Biochemist: This site on the Streptomyces tellurite resistance protein TerB mixes greasy helical surface with charged side chains. How does a binder cover the one without paying too much to strip water from the other?

The target is: MRRAPSELAFELKEIITLLETSLSREAREVTAERICDWCHSFDRREVRVVAALLSSAVAVEPERGCRESELNALSELTASGLVEAEDLASLRELRRDLLTEPDAEHYDYLVGE

The starting 72-residue minibinder is: PPGRVSPAQVAIVGRRFERNLHILFRDYPPEGLSGDLQRMIADNYRAFGFSEEAVAALRRKAEDLIEAALRQ

The two are predicted to dock like this:
């Protein structure tokens, strides 16, 4: 057994650490870009976990630019067809009326509106 | 001063931290999340200027959540 089922890949640990601890808006934008770059290499479990973590990050993201980057990355993840509606549950906590028009378009796509 | 994290930033990080652990426990058993990941997270907190007391409190919170999840 090369890797235990419970073990996180290094790339996932890095993404989780950055999403969890980044206080810099630039770092959060770079993290969203890394997700876009790596998402095609993720398996189903990995895609679902990253989508749920990213939804949680978007829900509390104070910076509009970071939020836009994060929503774009989330859209890239959903394009795989592997993301379930429950993975996006945190996203529904956003007040749509507070979003810029581009962010609102991503939001509507992600929540099926 | 350089390296001090504001109370507002601590609160944001704290809410994100707890939510993210609950998400991770859905698909990964808590034993797989306690070692290297917690170390990486603590190191990043220190790099952003969290005091050792703040880092210790966040790690204890993680341990409590992991214990609660294991008892489940």

Structural biologist: We can compare variants, though all structures and outcomes here are computed, not measured. Each is judged against the parent sequence, meaning the best design so far, and every change is in the binder.

Biochemist: The start has no reliably placed complex, so its contacts are unknown. Does Val13→Met, in helix 1, bring about stronger predicted binding?

Structural biologist: No, it roughly matches the parent sequence and is not kept. Met13 rests against target Leu23, apparently to little effect.

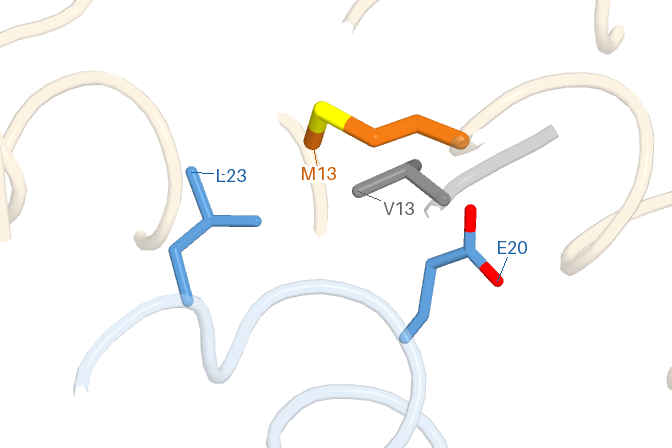
Val13→Met near target Glu20 and Leu23, with the old side chain gray, the new one orange and target residues blue. In every panel, a dashed line is a polar contact in that particular model; the text follows the consensus of the predictions, so the two can differ.

Biochemist: Does Ile23→His + Leu24→Tyr, also in helix 1, improve predicted recognition?

Structural biologist: No, recognition worsens. This variant cannot be placed reliably either, so there are no contacts to explain why.

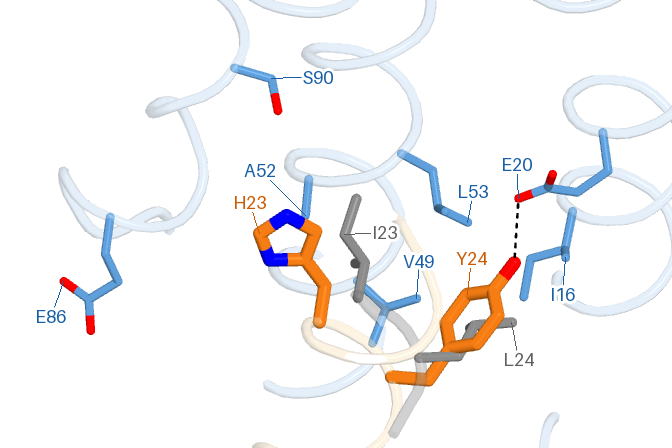
Ile23→His + Leu24→Tyr near target Ile16, Val49, Ala52 and Leu53.

Biochemist: Does Pro7→Ala + Asp27→Phe, at opposite ends of that helix, strengthen or weaken the modelled complex?

Structural biologist: It strengthens it greatly, and both changes enter the parent sequence. Ala7 makes no lasting contact. Phe27 lies against target Arg45, Arg48 and Val49, and its backbone hydrogen-bonds to Arg45. A ring plausibly suits the valine and the arginines' hydrocarbon stems, though this pair does not separate the two contributions.

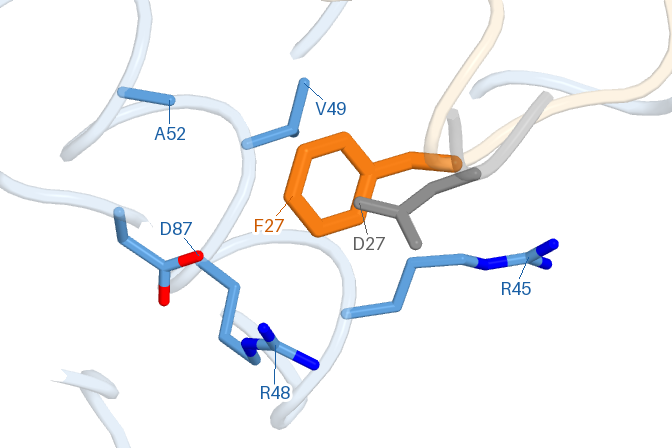
Asp27→Phe near target Arg45, Arg48 and Val49.

Biochemist: Binder Tyr28, in the following loop, touches target Leu8, Leu12, Arg45 and Val49. Is the Tyr28→Trp variant predicted to bind less well?

Structural biologist: Yes, less well. Trp28 keeps those partners and adds target Ser6 and Glu46. Perhaps the larger ring fits awkwardly despite reaching further.

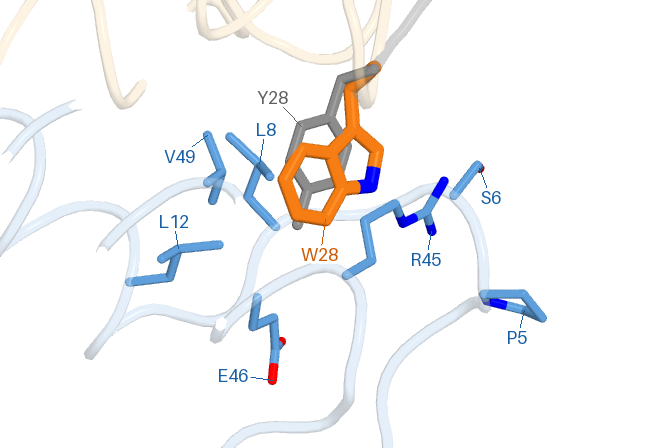
Tyr28→Trp near target Leu8, Leu12, Arg45 and Val49.

Biochemist: Binder Phe27 sits against two target arginines. Does Phe27→Glu bring about stronger predicted binding?

Structural biologist: No, it weakens sharply. Glu27 keeps the backbone hydrogen bond and the packing with target Arg45 and Val49, and forms a salt bridge with Arg48. Elsewhere, contacts appear with target Lys13 and Thr21, while binder Arg19 loses its hydrogen bond to target Ser56. Charge pairing probably cannot repay the loss of the ring's nonpolar surface.

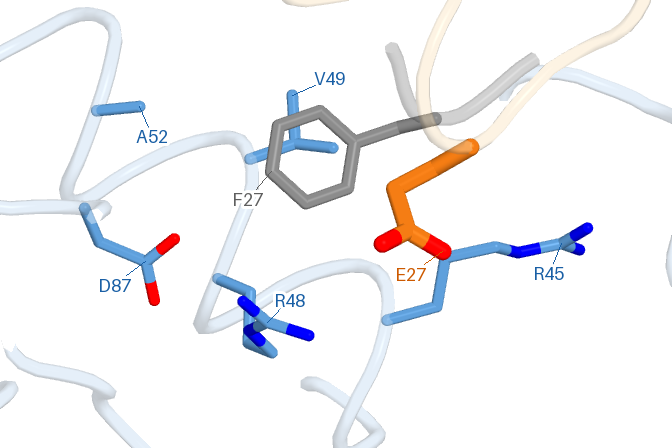
Phe27→Glu near target Arg45, Arg48 and Val49.

Biochemist: Binder Ile23 leans on target Ala52 and Leu53. Does Ile23→Gly confer improved recognition in the predictions?

Structural biologist: No, recognition is far worse. Gly23 holds no steady contact. Losing the side chain likely uncovers a hydrophobic patch, and glycine may also loosen the helix.

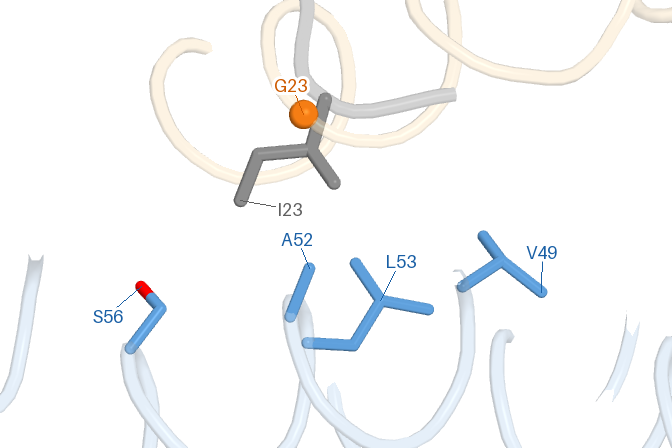
Ile23→Gly near target Ala52 and Leu53.

Biochemist: Binder Phe27 covers target Arg45, Arg48 and Val49, while loop residue Gly32 grazes target Ser6 and Leu8. Does Phe27→Ser + Gly32→Pro strengthen or weaken the computed complex?

Structural biologist: It weakens it severely, leaving no dependable binding geometry. Loss of the ring would fit the glutamate result, but proline could also distort the loop.

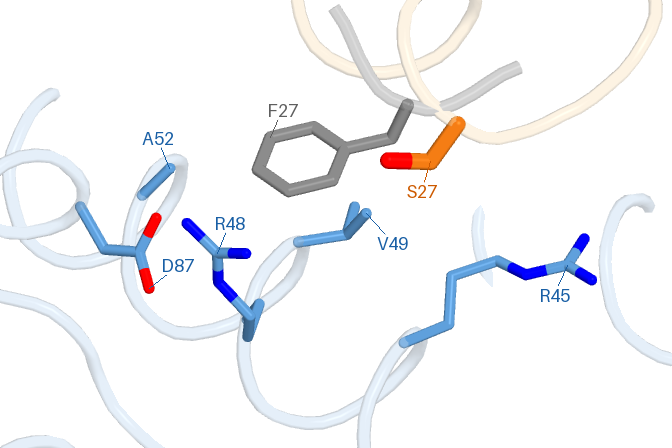
Phe27→Ser near target Arg45, Arg48 and Val49.

Biochemist: Phe17, in binder helix 1, touches target Glu20. Is the Phe17→Ile variant expected to bind less well?

Structural biologist: No, far better, and it becomes the parent sequence. Ile17 still touches Glu20, while binder Arg16 gains packing against that glutamate and binder Leu24 against target Leu53. The smaller side chain may let the helix settle more snugly.

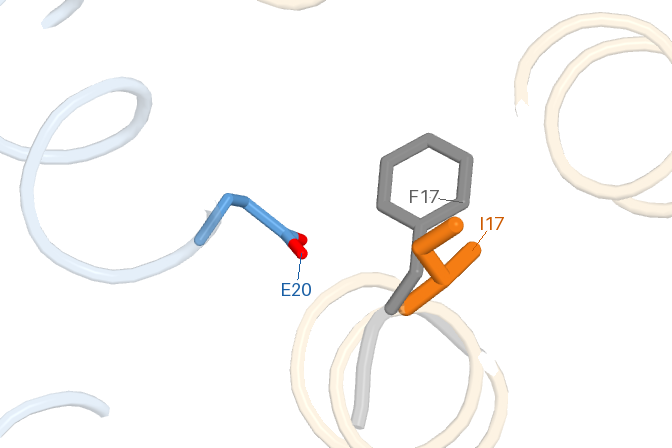
Phe17→Ile beside target Glu20.

Biochemist: In binder helix 2, Tyr45 touches target Thr21, and Phe48 touches target Thr21, Ser22 and Ala27. Does Tyr45→Leu + Phe48→Gln bring about stronger predicted binding?

Structural biologist: Yes, and both changes carry forward. Leu45 stays against Thr21, and Gln48 hydrogen-bonds to that threonine's backbone. Binder Gln9 also reaches target Leu23, although binder Asn20 loses a hydrogen bond to target Glu20. This partly polar edge may prefer an amide to a ring, but neither change is tested alone.

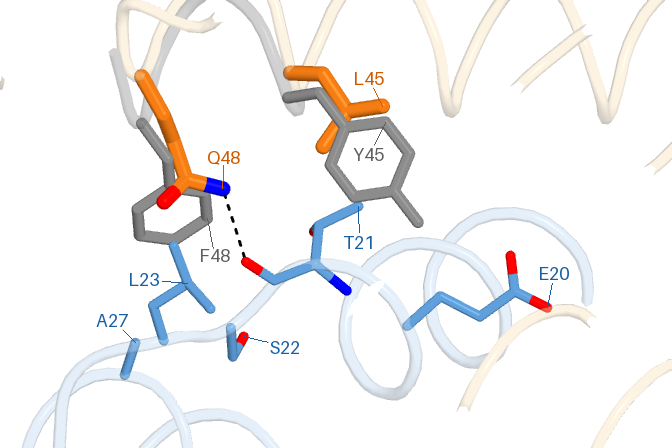
Tyr45→Leu + Phe48→Gln near target Thr21, Ser22 and Ala27.

Biochemist: Leu21 in binder helix 1 has no consistent partner, and Gly32 only brushes target Ser6 and Leu8. Does Leu21→His + Gly32→Ala improve modelled recognition?

Structural biologist: No, it is essentially unaffected, so the parent sequence stays. His21 hydrogen-bonds to target Glu20, Ala32 remains marginal, and binder Phe27 picks up target Ala52. The new bond may merely replace one with water.

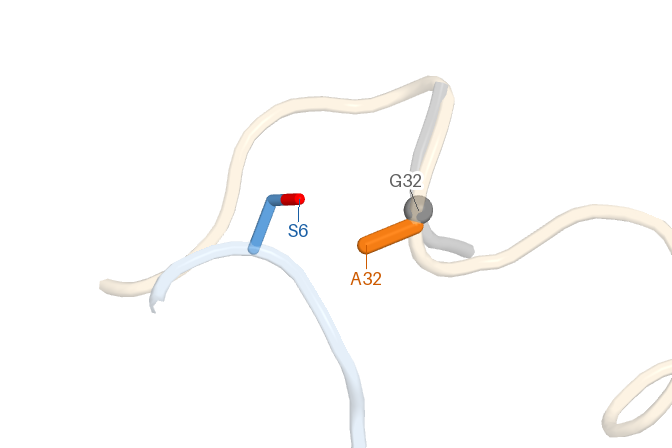
Gly32→Ala beside target Ser6.

Biochemist: Binder Leu45 rests on target Thr21. Does Leu45→Gln strengthen or weaken the predicted complex?

Structural biologist: Neither, to speak of. Gln45 hardly reaches Thr21, while binder Val5 gains contact with target Leu23. Close packing at position 45 seems dispensable.

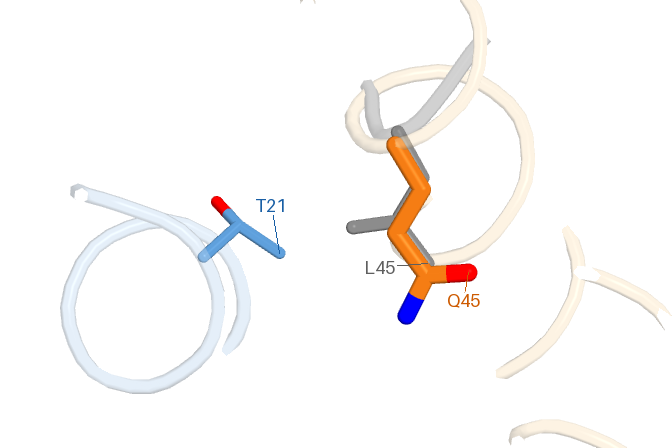
Leu45→Gln beside target Thr21.

Biochemist: Asp36 in binder helix 2 forms a salt bridge with target Lys13. Is the Asp36→Glu variant predicted to bind less well?

Structural biologist: No, about as well. Glu36 preserves the bridge and adds packing against the lysine, whose flexibility probably accommodates either acid.

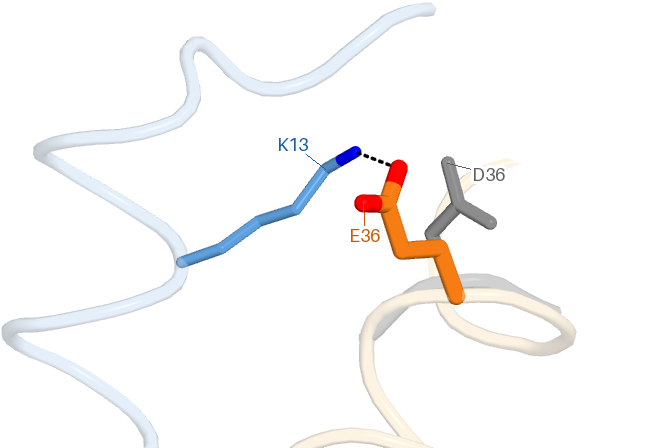
Asp36→Glu beside target Lys13.

Biochemist: Binder Phe27 and Tyr28 together cover target Leu8, Leu12, Arg45, Arg48 and Val49. Does Phe27→Tyr + Tyr28→Lys bring about stronger computed binding?

Structural biologist: No, it becomes much weaker. Tyr27 leaves target Arg45, lies against Arg48, Val49, Ala52 and Asp87, and hydrogen-bonds to Asp87. Lys28 makes only a backbone hydrogen bond to Arg45. Contacts shift elsewhere too, with binder Leu24 losing target Ile16 and Leu53. Lost aromatic packing at position 28 is a plausible cause, but the added hydroxyl at 27 may share the blame.

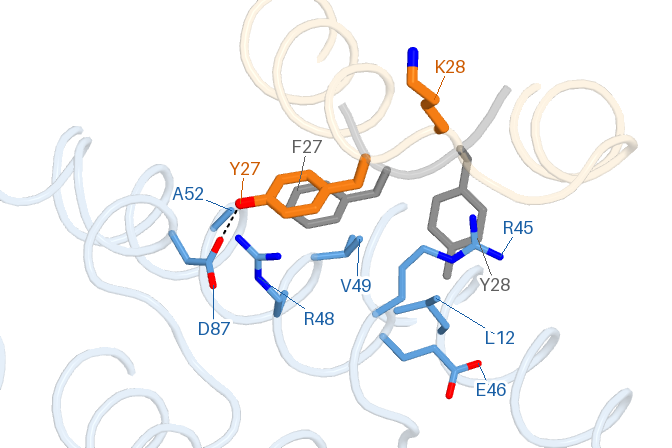
Phe27→Tyr + Tyr28→Lys near target Leu12, Arg45, Arg48, Val49 and Asp87.

Biochemist: Binder Leu24 spans target Ile16 and Leu53, and Leu37 in helix 2 meets target Lys13 and Ile16. Does Leu24→Arg + Leu37→Val confer improved predicted recognition?

Structural biologist: No, it worsens. Arg24 keeps both partners and adds a salt bridge to target Glu20, but Val37 no longer reaches Ile16, and binder Pro29 loses target Ser6. The cost could come from putting charge beside hydrophobic residues, from shortening the leucine, or from both.

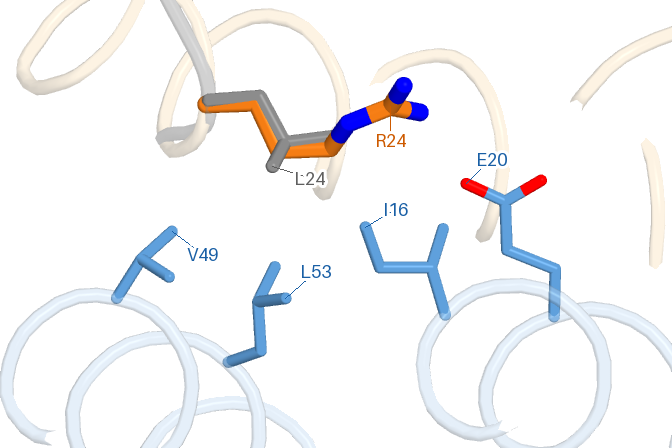
Leu24→Arg near target Ile16, Glu20 and Leu53.

Biochemist: In the parent sequence, that loop proline sits against target Ser6. Does Pro29→Lys strengthen or weaken the modelled complex?

Structural biologist: It does neither appreciably. Lys29 only skims Ser6, which suggests this contact contributes little.

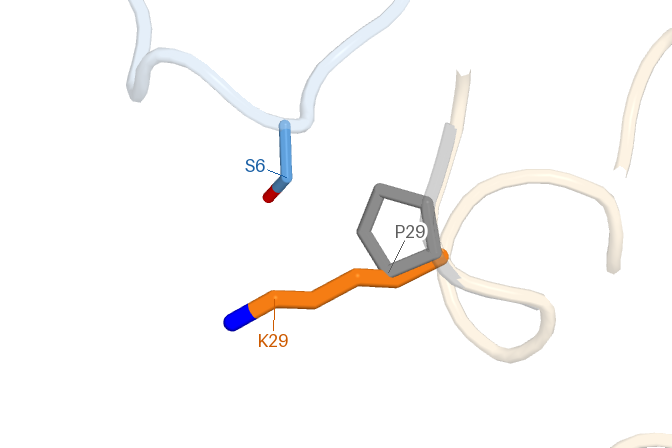
Pro29→Lys beside target Ser6.

Biochemist: Binder Ile23 covers target Ala52 and Leu53, and Ile41 in helix 2 touches target Thr17. Is the Ile23→Val + Ile41→Val variant expected to bind less well?

Structural biologist: No, about as well, and the parent sequence stands. Both valines keep those partners, and binder Arg19 gains contact with target Val60 and a hydrogen bond to the backbone of target Ser56. Unlike glycine, valine apparently leaves enough hydrocarbon at position 23.

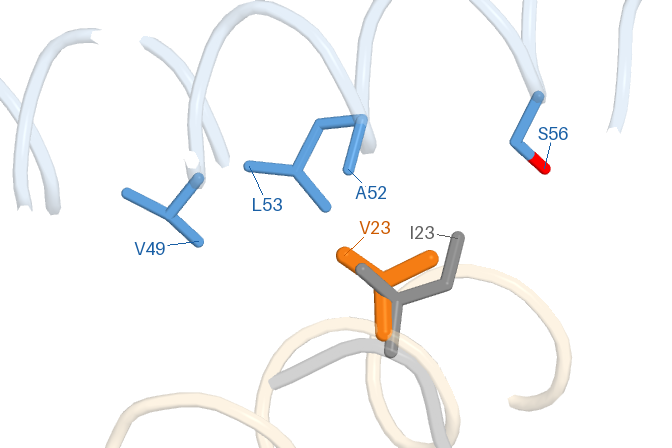
Ile23→Val near target Ala52, Leu53 and Ser56.

Biochemist: Which design comes out best overall?

Structural biologist: The one carrying Pro7→Ala + Phe17→Ile + Asp27→Phe + Tyr45→Leu + Phe48→Gln. It has a confidently modelled interface and is predicted to bind far better than the start.

Its sequence is: PPGRVSAAQVAIVGRRIERNLHILFRFYPPEGLSGDLQRMIADNLRAQGFSEEAVAALRRKAEDLIEAALRQ

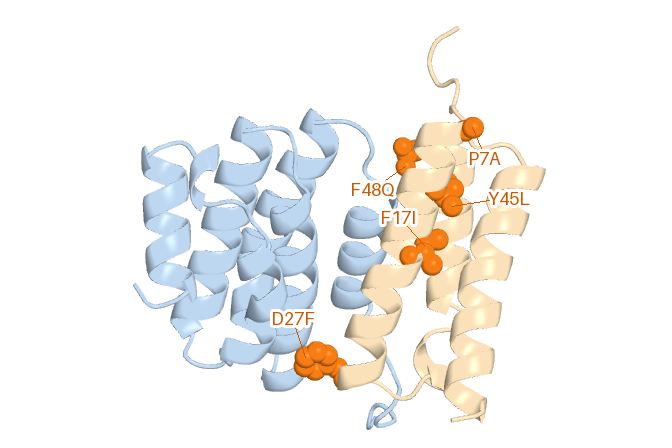
The whole final complex, with the target pale blue, the binder pale orange and side chains that differ from the start as orange spheres.

Biochemist: So what does this target want from a binder?

Structural biologist: The predictions favor an aromatic pair, Phe27 and Tyr28, over target Leu8, Leu12, Val49 and the stems of Arg45 and Arg48. They also favor a branched aliphatic residue at binder position 23 and, on the evidence of a paired change, leucines at 24 and 37, together covering target Ile16, Ala52 and Leu53. At binder position 17, isoleucine does much better than phenylalanine.

Around that core, they favor Leu45 with Gln48 beside target Thr21, although glutamine also serves at 45. Either acid suits binder position 36 opposite target Lys13, and position 29 tolerates lysine. They disfavor glycine at 23, tryptophan at 28, and trading the core's nonpolar side chains for charged ones, even when a salt bridge forms.